Biochemist: The target is a DUF488 domain-containing protein, with this sequence: MGIRIVRLGSERSPDEGPRIGTVRRPPRGVPRTEFARQNWYDLWYPNLAPSVETMKLGQQAGDAAKWQIFAKRFLAEMRQPDAARTIALLATLSHHANFSLGCYCQDESRCHRSILRTLLKDCQASILS

The starting nanobody, numbered sequentially, is: QVQLQESGGGLVQAGGSLRLSCAASGSISSIYLMGWYRQAPGKLRELVAAIYSSGSTDYADSVKGRFTISRDNAKNTVYLQMNSLKAEDTAVYYCNAVEISRGDLYDYWGQGTQVTVSS

Co-folded model of the target and the binder:
Amino acid sequence: MGIRIVRLGSERSPDEGPRIGTVRRPPRGVPRTEFARQNWYDLWYPNLAPSVETMKLGQQAGDAAKWQIFAKRFLAEMRQPDAARTIALLATLSHHANFSLGCYCQDESRCHRSILRTLLKDCQASILS
Amino acid sequence: QVQLQESGGGLVQAGGSLRLSCAASGSISSIYLMGWYRQAPGKLRELVAAIYSSGSTDYADSVKGRFTISRDNAKNTVYLQMNSLKAEDTAVYYCNAVEISRGDLYDYWGQGTQVTVSS
């Protein structure tokens, strides 16, 4: 049982479970009825996505030094009660269910889902991939 | 908690090559990326190259095509291969590691290794 950290739109694993979109906006140009069929997500959960202000920093981060500024801001946002409690909840459930979290970026290392992976590990989540 | 040990610096003629190494030890499981910065006298420290846990890389424009960063995950060591060295590459090179743990981001720095490029 465990969590997979995925790119939204990628092929599903056979036992992946529900795919949670930790994104602020839906996929561009896709009807809502196609989100699940096209492997975007089954559930929209923007509370674990960067704020609009923090997204702008991430979009402008052209190197590792600027990426660190984005990461510090996102970490501060994830310490707020609703986000922190959700992360703890998901970490607990990961021992009893399969599900995935994702965002759109191609490279996980440059995306907030890599930070979510670390936060879930800190809460003793079962992480499959 | 993370200790970084650089090696490989020295004196080299313009056009030559050097390879820098940085070995990470201690509590290394949460290291997110590693890289190299450099600082020449009278200048600000600048990013030279970085490698993310995914293997993705960043390079400063001034070193693209000449420098290559790589990582040996088994040894927790990063390398900077520096080819076609120029006088302007003369600087102290610092290894950097970035850890994300316990909800925060932490920087670790080596002591630096001098690279001197003579004409």

All structures and binding outcomes here are computed rather than measured.

Binder Gly103, in CDR3, hydrogen-bonds through its backbone to target Arg79. Is predicted binding lost with tyrosine in its place?

Structural biologist: No, it's preserved. The bond stays, and the ring lies against target Met78, Arg79, Ala84, Ile87 and Leu119. That extra contact brings no clear gain, so the starting design remains the current lead.

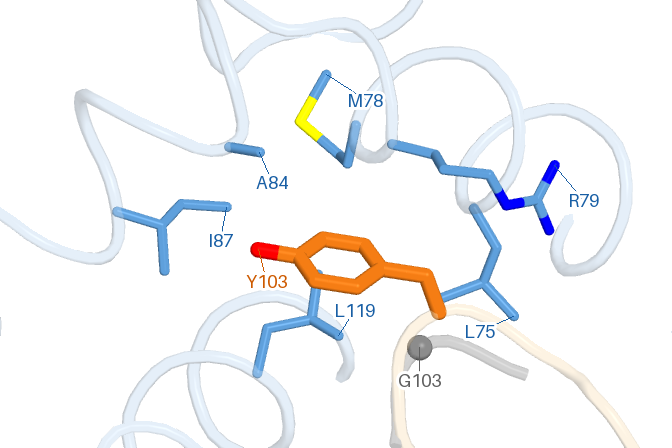
Tyrosine (new side chain, orange) in place of Gly103 (old residue, gray), near target Met78, Arg79, Ile87 and Leu119 (blue). Each close-up shows one of several predicted models, with close polar atoms joined by dashes; some don't hold up in repeat predictions, and the text doesn't count them.

Biochemist: In CDR2, binder Ser54 hydrogen-bonds to target Asp107 and Ser109. Would one anticipate a drop in predicted binding with threonine there?

Structural biologist: No, comparable binding is expected, and serine stays. Threonine gives up the Asp107 bond but still bonds to Ser109 and rests against it, perhaps an even trade.

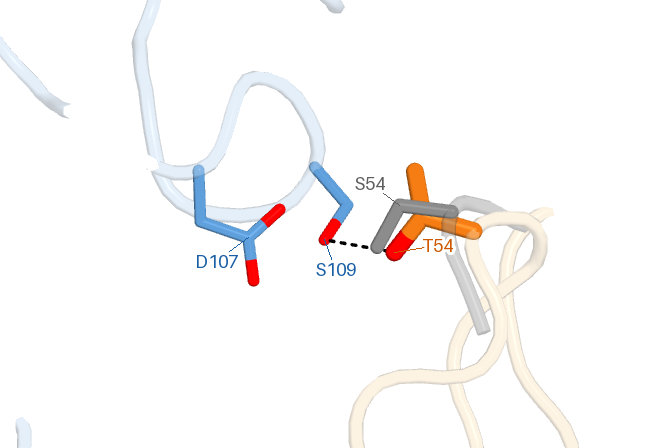
Threonine in place of Ser54, with target Asp107 and Ser109.

Biochemist: Binder Leu105, in CDR3, rests on target Gln68 and Lys72. Is the mutant with isoleucine there predicted to bind more tightly?

Structural biologist: No, predicted binding is far weaker, so leucine stays. No reliable bound arrangement emerges, leaving the cause uncertain. Isoleucine branches nearer the backbone and may fit poorly against this helix.

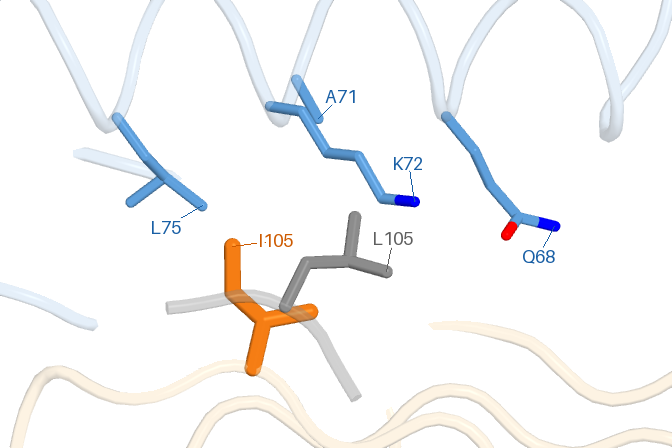
Isoleucine in place of Leu105, overlaid on the earlier design's pose, with target Gln68 and Lys72.

Biochemist: Binder Tyr52, in CDR2, touches target Ala64, Ser109 and Arg110. Is modelled binding tighter or looser with phenylalanine in its place?

Structural biologist: Tighter, by prediction, making this the current lead. The ring keeps those neighbors and adds target Trp67. Binder Tyr32 also trades some contacts with target Ser109 and Ser114 for Ile115 and Thr118. The old hydroxyl had no bonding partner on the target, so a purely nonpolar ring probably suits this spot better.

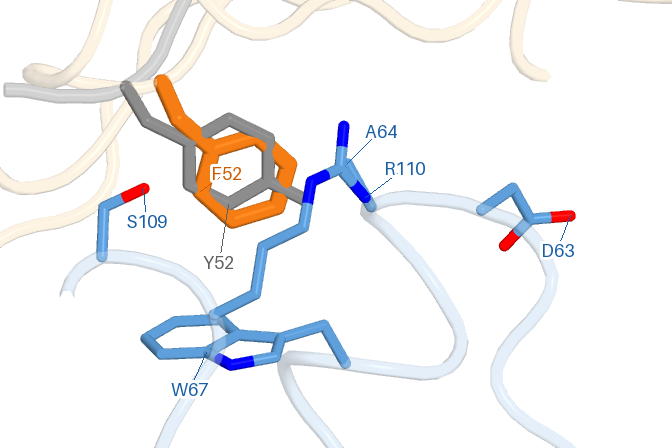
Phenylalanine in place of Tyr52, with target Ala64, Trp67, Ser109 and Arg110.

Biochemist: Next door, binder Ser53 now only grazes target Ser109. Does tyrosine there improve predicted binding over the current lead?

Structural biologist: Yes, it improves, and the swap is carried forward. The ring settles against Ser109, plausibly covering surface that serine could hardly reach. Binder Ile100 also shifts from target Ile115 to Trp67, and binder Tyr32 loses its packing against target Thr118.

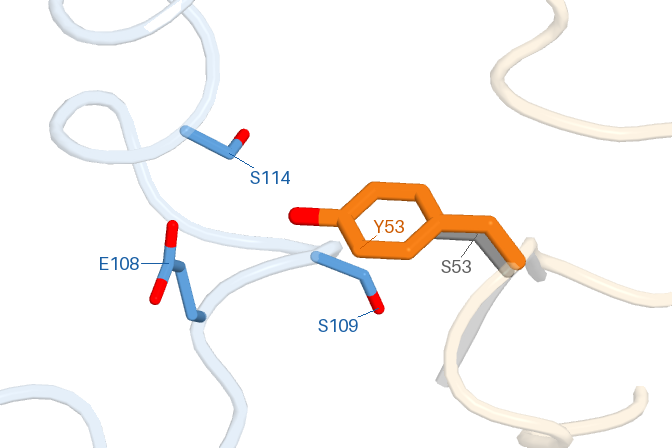
Tyrosine in place of Ser53, with target Glu108, Ser109 and Ser114.

Biochemist: Binder Asp58, also in CDR2, touches target Asp63, hydrogen-bonds to the Ala64 backbone and forms a salt bridge with Arg110. Is predicted binding lost with phenylalanine there?

Structural biologist: Yes, it declines sharply, so aspartate stays. The ring touches target Gly62, Asp63, Ala64 and Arg110, but can make neither polar interaction, which likely explains the drop. Binder Leu33 and Ile100 also lose contact with target Trp67.

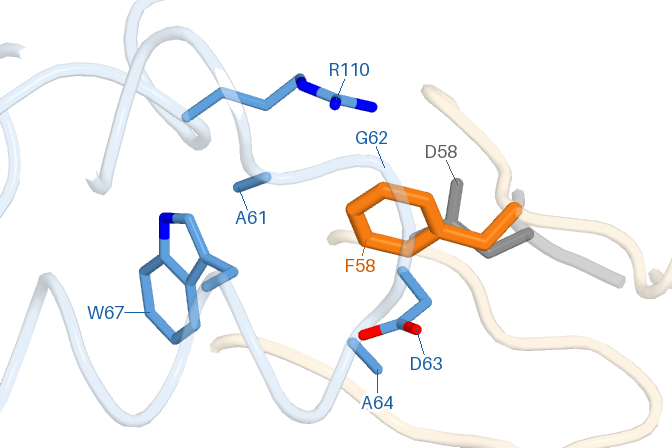
Phenylalanine in place of Asp58, with target Gly62, Asp63, Ala64 and Arg110.

Biochemist: Binder Ser56, in the same loop, hydrogen-bonds to target Arg110. Is the threonine mutant expected to bind less well than the current lead?

Structural biologist: Yes, predicted binding is weaker, and we keep serine. Threonine bonds to target Asp107 and Ser109 instead, while binder Ser54 loses its own bond to that aspartate. The added methyl may disturb a closely fitted polar network.

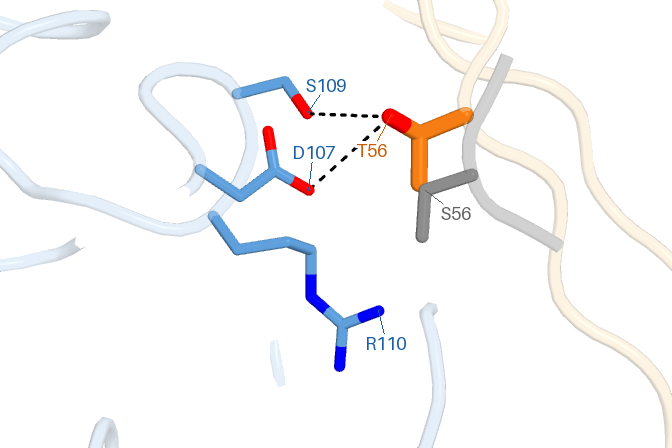
Threonine in place of Ser56, with target Asp107, Ser109 and Arg110.

Biochemist: In CDR1, binder Tyr32 lies against target Trp67 and Ser114 and hydrogen-bonds to the backbone of Ser114 and Ile115. With histidine in its place, is the nanobody predicted to bind more tightly?

Structural biologist: Yes, it is, and this becomes the current lead. Histidine keeps the Trp67 contact, touches target Ser109 and bonds to its backbone. Binder Tyr53 gains a hydrogen bond to target Glu108, so the smaller ring may let both residues settle more favorably.

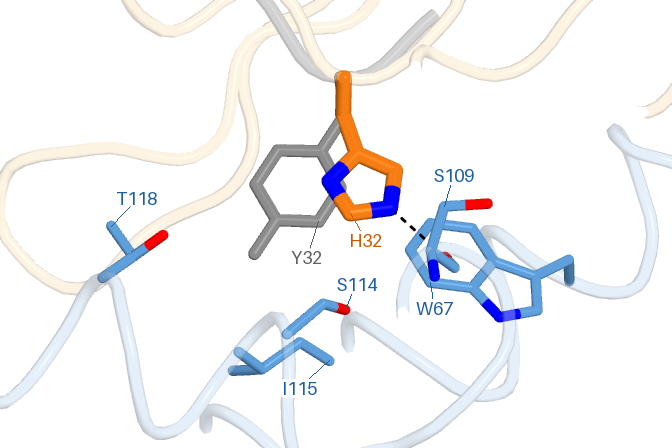
Histidine in place of Tyr32, with target Trp67, Ser109, Ser114 and Ile115.

Biochemist: Besides that Glu108 bond, binder Tyr53 now rests on target Ser109 and Ser114. Is computed binding tighter or looser with arginine in its place?

Structural biologist: Looser, the model says, so tyrosine stays. Arginine forms no salt bridge with Glu108 and only brushes Ser109, while binder His32 loses its hold on that serine. A flat ring seems to serve better here than a flexible, charged chain.

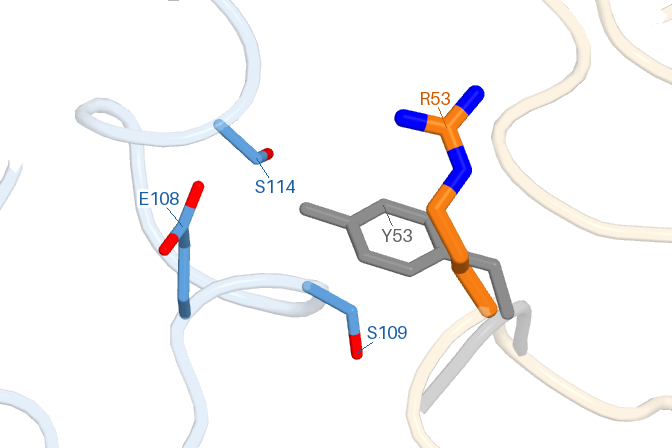
Arginine in place of Tyr53, with target Glu108, Ser109 and Ser114.

Biochemist: Back to binder Ser54, still bonded to target Asp107 and Ser109. Does tyrosine there improve predicted binding?

Structural biologist: No, it declines, and serine is retained. Tyrosine reaches target Glu108, bonds to Arg117 and holds Ser109 through its own backbone. But the Asp107 bond goes, and binder His32 moves off Ser109. Since threonine was tolerated earlier without the Asp107 bond, bulk is the likelier problem.

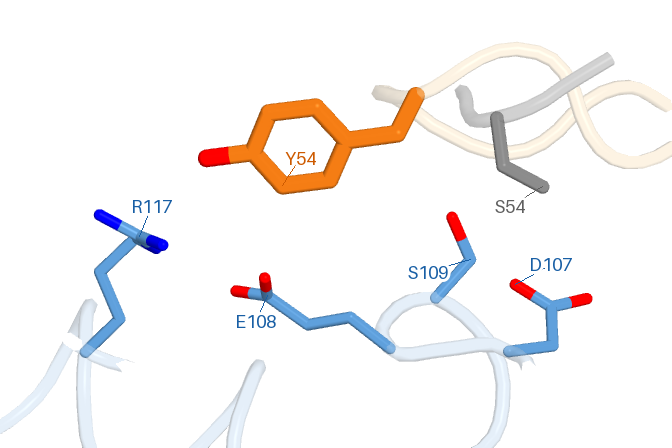
Tyrosine in place of Ser54, with target Asp107, Glu108, Ser109 and Arg117.

Biochemist: The binder has its own Asp107, in CDR3, which skims target Gln68 and Lys72. Is predicted binding lost with glutamate in its place?

Structural biologist: No, it's preserved, and the current lead stands. Despite its longer reach, glutamate hardly touches either residue, suggesting this position contributes little.

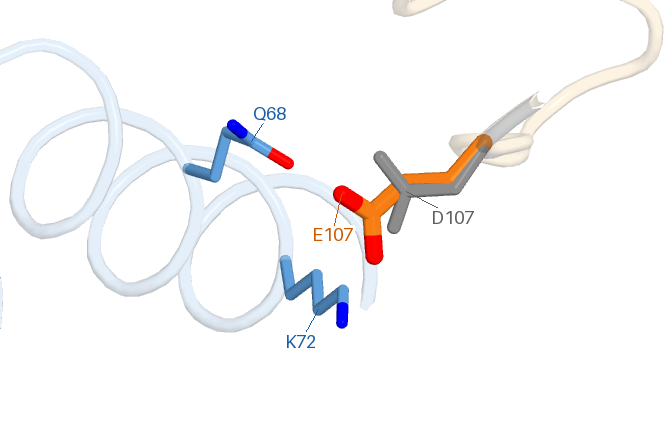
Glutamate in place of binder Asp107, with target Gln68 and Lys72.

Biochemist: Binder Asp104, in CDR3, makes only glancing contact with target Leu75 and Arg79. Would one anticipate predicted binding to fall with glutamine there?

Structural biologist: No, comparable binding is expected, and the swap isn't adopted. Glutamine is just as detached. The aspartate's salt bridge to Arg79 in the starting design is already absent from the current lead, which may be why removing the charge matters little.

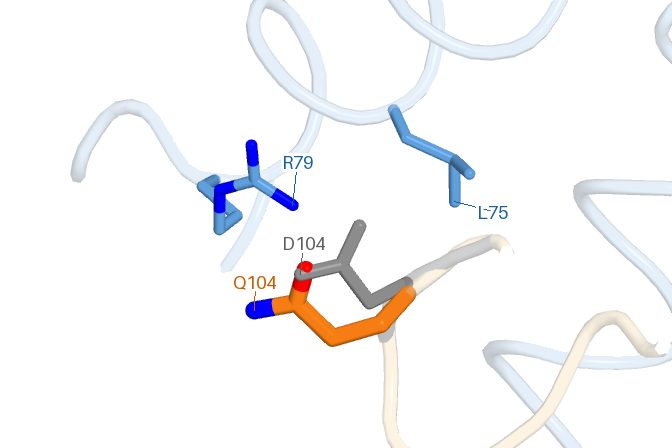
Glutamine in place of Asp104, with target Leu75 and Arg79.

Biochemist: Take binder Ser56 again, with its bond to target Arg110. Is the isoleucine mutant predicted to bind more tightly?

Structural biologist: No, predicted binding is much weaker, and serine stays. The model finds no dependable pose, so there are no contacts to interpret. Isoleucine is branched like threonine and also lacks a hydroxyl, probably a poor match for this polar patch.

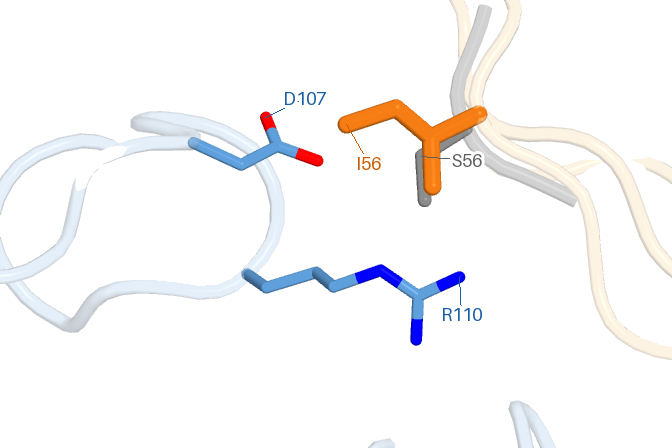
Isoleucine in place of Ser56, overlaid on the earlier design's pose, with target Asp107 and Arg110.

Biochemist: And phenylalanine in place of binder Asp104, which scarcely meets target Leu75 and Arg79: is modelled binding tighter or looser?

Structural biologist: Neither, really, by prediction, so the current lead holds. The ring leans on Arg79, while binder Gly103 loses a backbone bond to target Asp122. These changes may cancel, or both may be minor.

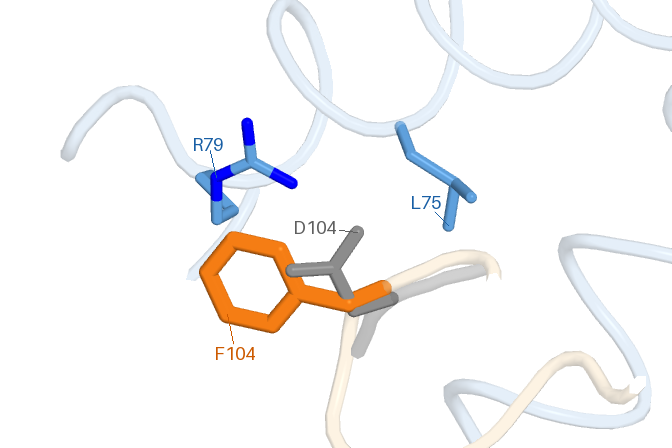
Phenylalanine in place of Asp104, with target Leu75 and Arg79.

Biochemist: What about tryptophan in place of binder Ser56, the hydrogen-bond partner of target Arg110? Does predicted binding improve?

Structural biologist: No, it declines, so we keep serine. The ring lies against target Asp107 and Arg110 without the hydrogen bond, and binder Leu33 loses contact with target Ala64. All three replacements are larger than serine, and none shows its Arg110 bond, so size and that bond may both matter.

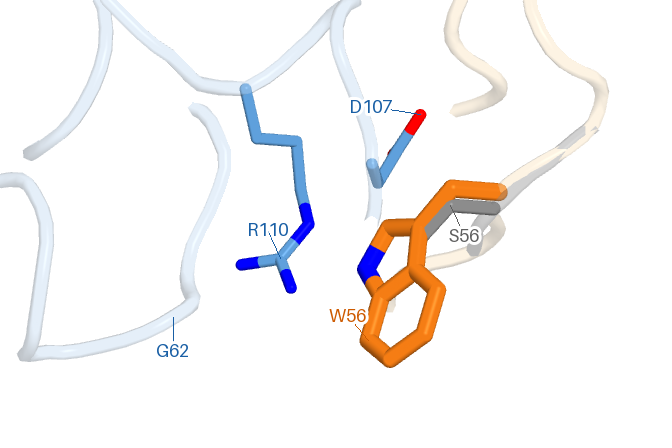
Tryptophan in place of Ser56, with target Gly62, Asp107 and Arg110.

Biochemist: Binder Gly103 now bonds through its backbone to both target Arg79 and Asp122. Is predicted binding lost with serine in its place?

Structural biologist: Yes, it declines, and glycine stays. The Arg79 bond survives but the Asp122 bond goes, although binder Arg102 now leans on that aspartate. The contacts don't fully explain this, since phenylalanine at 104 lost the same bond harmlessly. Serine may restrict the loop without the compensating packing that tyrosine offered earlier.

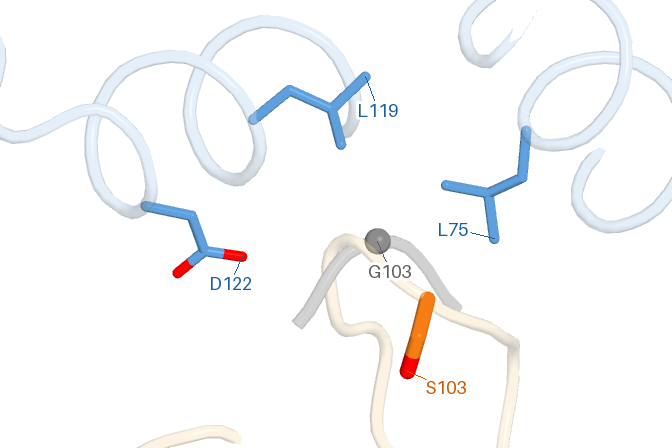
Serine in place of Gly103, with target Leu75, Leu119 and Asp122.

Biochemist: Which design comes out best overall?

Structural biologist: The one with histidine in place of Tyr32, phenylalanine in place of Tyr52 and tyrosine in place of Ser53. It is predicted to bind far better than the start, with a confidently modelled interface.

Its sequence is: QVQLQESGGGLVQAGGSLRLSCAASGSISSIHLMGWYRQAPGKLRELVAAIFYSGSTDYADSVKGRFTISRDNAKNTVYLQMNSLKAEDTAVYYCNAVEISRGDLYDYWGQGTQVTVSS

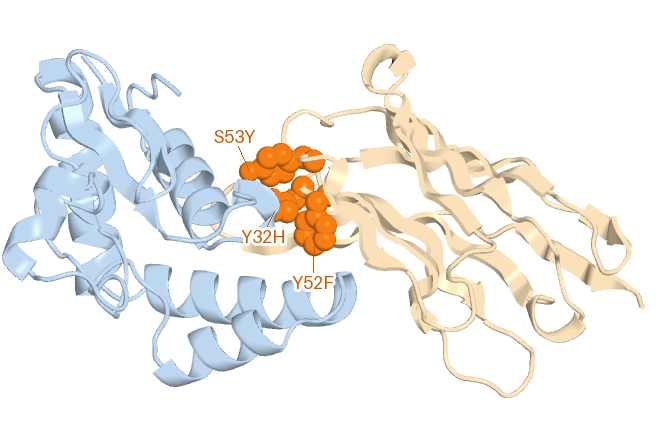
The final complex, with the target pale blue, the binder pale orange and the side chains that differ from the start as orange spheres.

Biochemist: So what does this target want from a binder?

Structural biologist: The predictions favor rings around target Trp67 and Ser109: a compact, hydrogen-bonding histidine at binder position 32, a nonpolar phenylalanine at 52 and tyrosine at 53, reaching target Glu108. Beside them, they favor small hydroxyl side chains at binder 54 and 56, strictly serine among those tried at 56, and aspartate at 58 to pair with target Arg110.

In CDR3, they favor Leu105 against target Gln68 and Lys72, and glycine over serine at 103. Binder Leu33, Leu47, Val98 and Ile100 add nonpolar contacts but are untested, while 104 and 107 tolerate the swaps tried. The predictions argue against bulk at 54 or 56, arginine at 53, isoleucine at 105, and trading the salt bridge at 58 for an aromatic ring.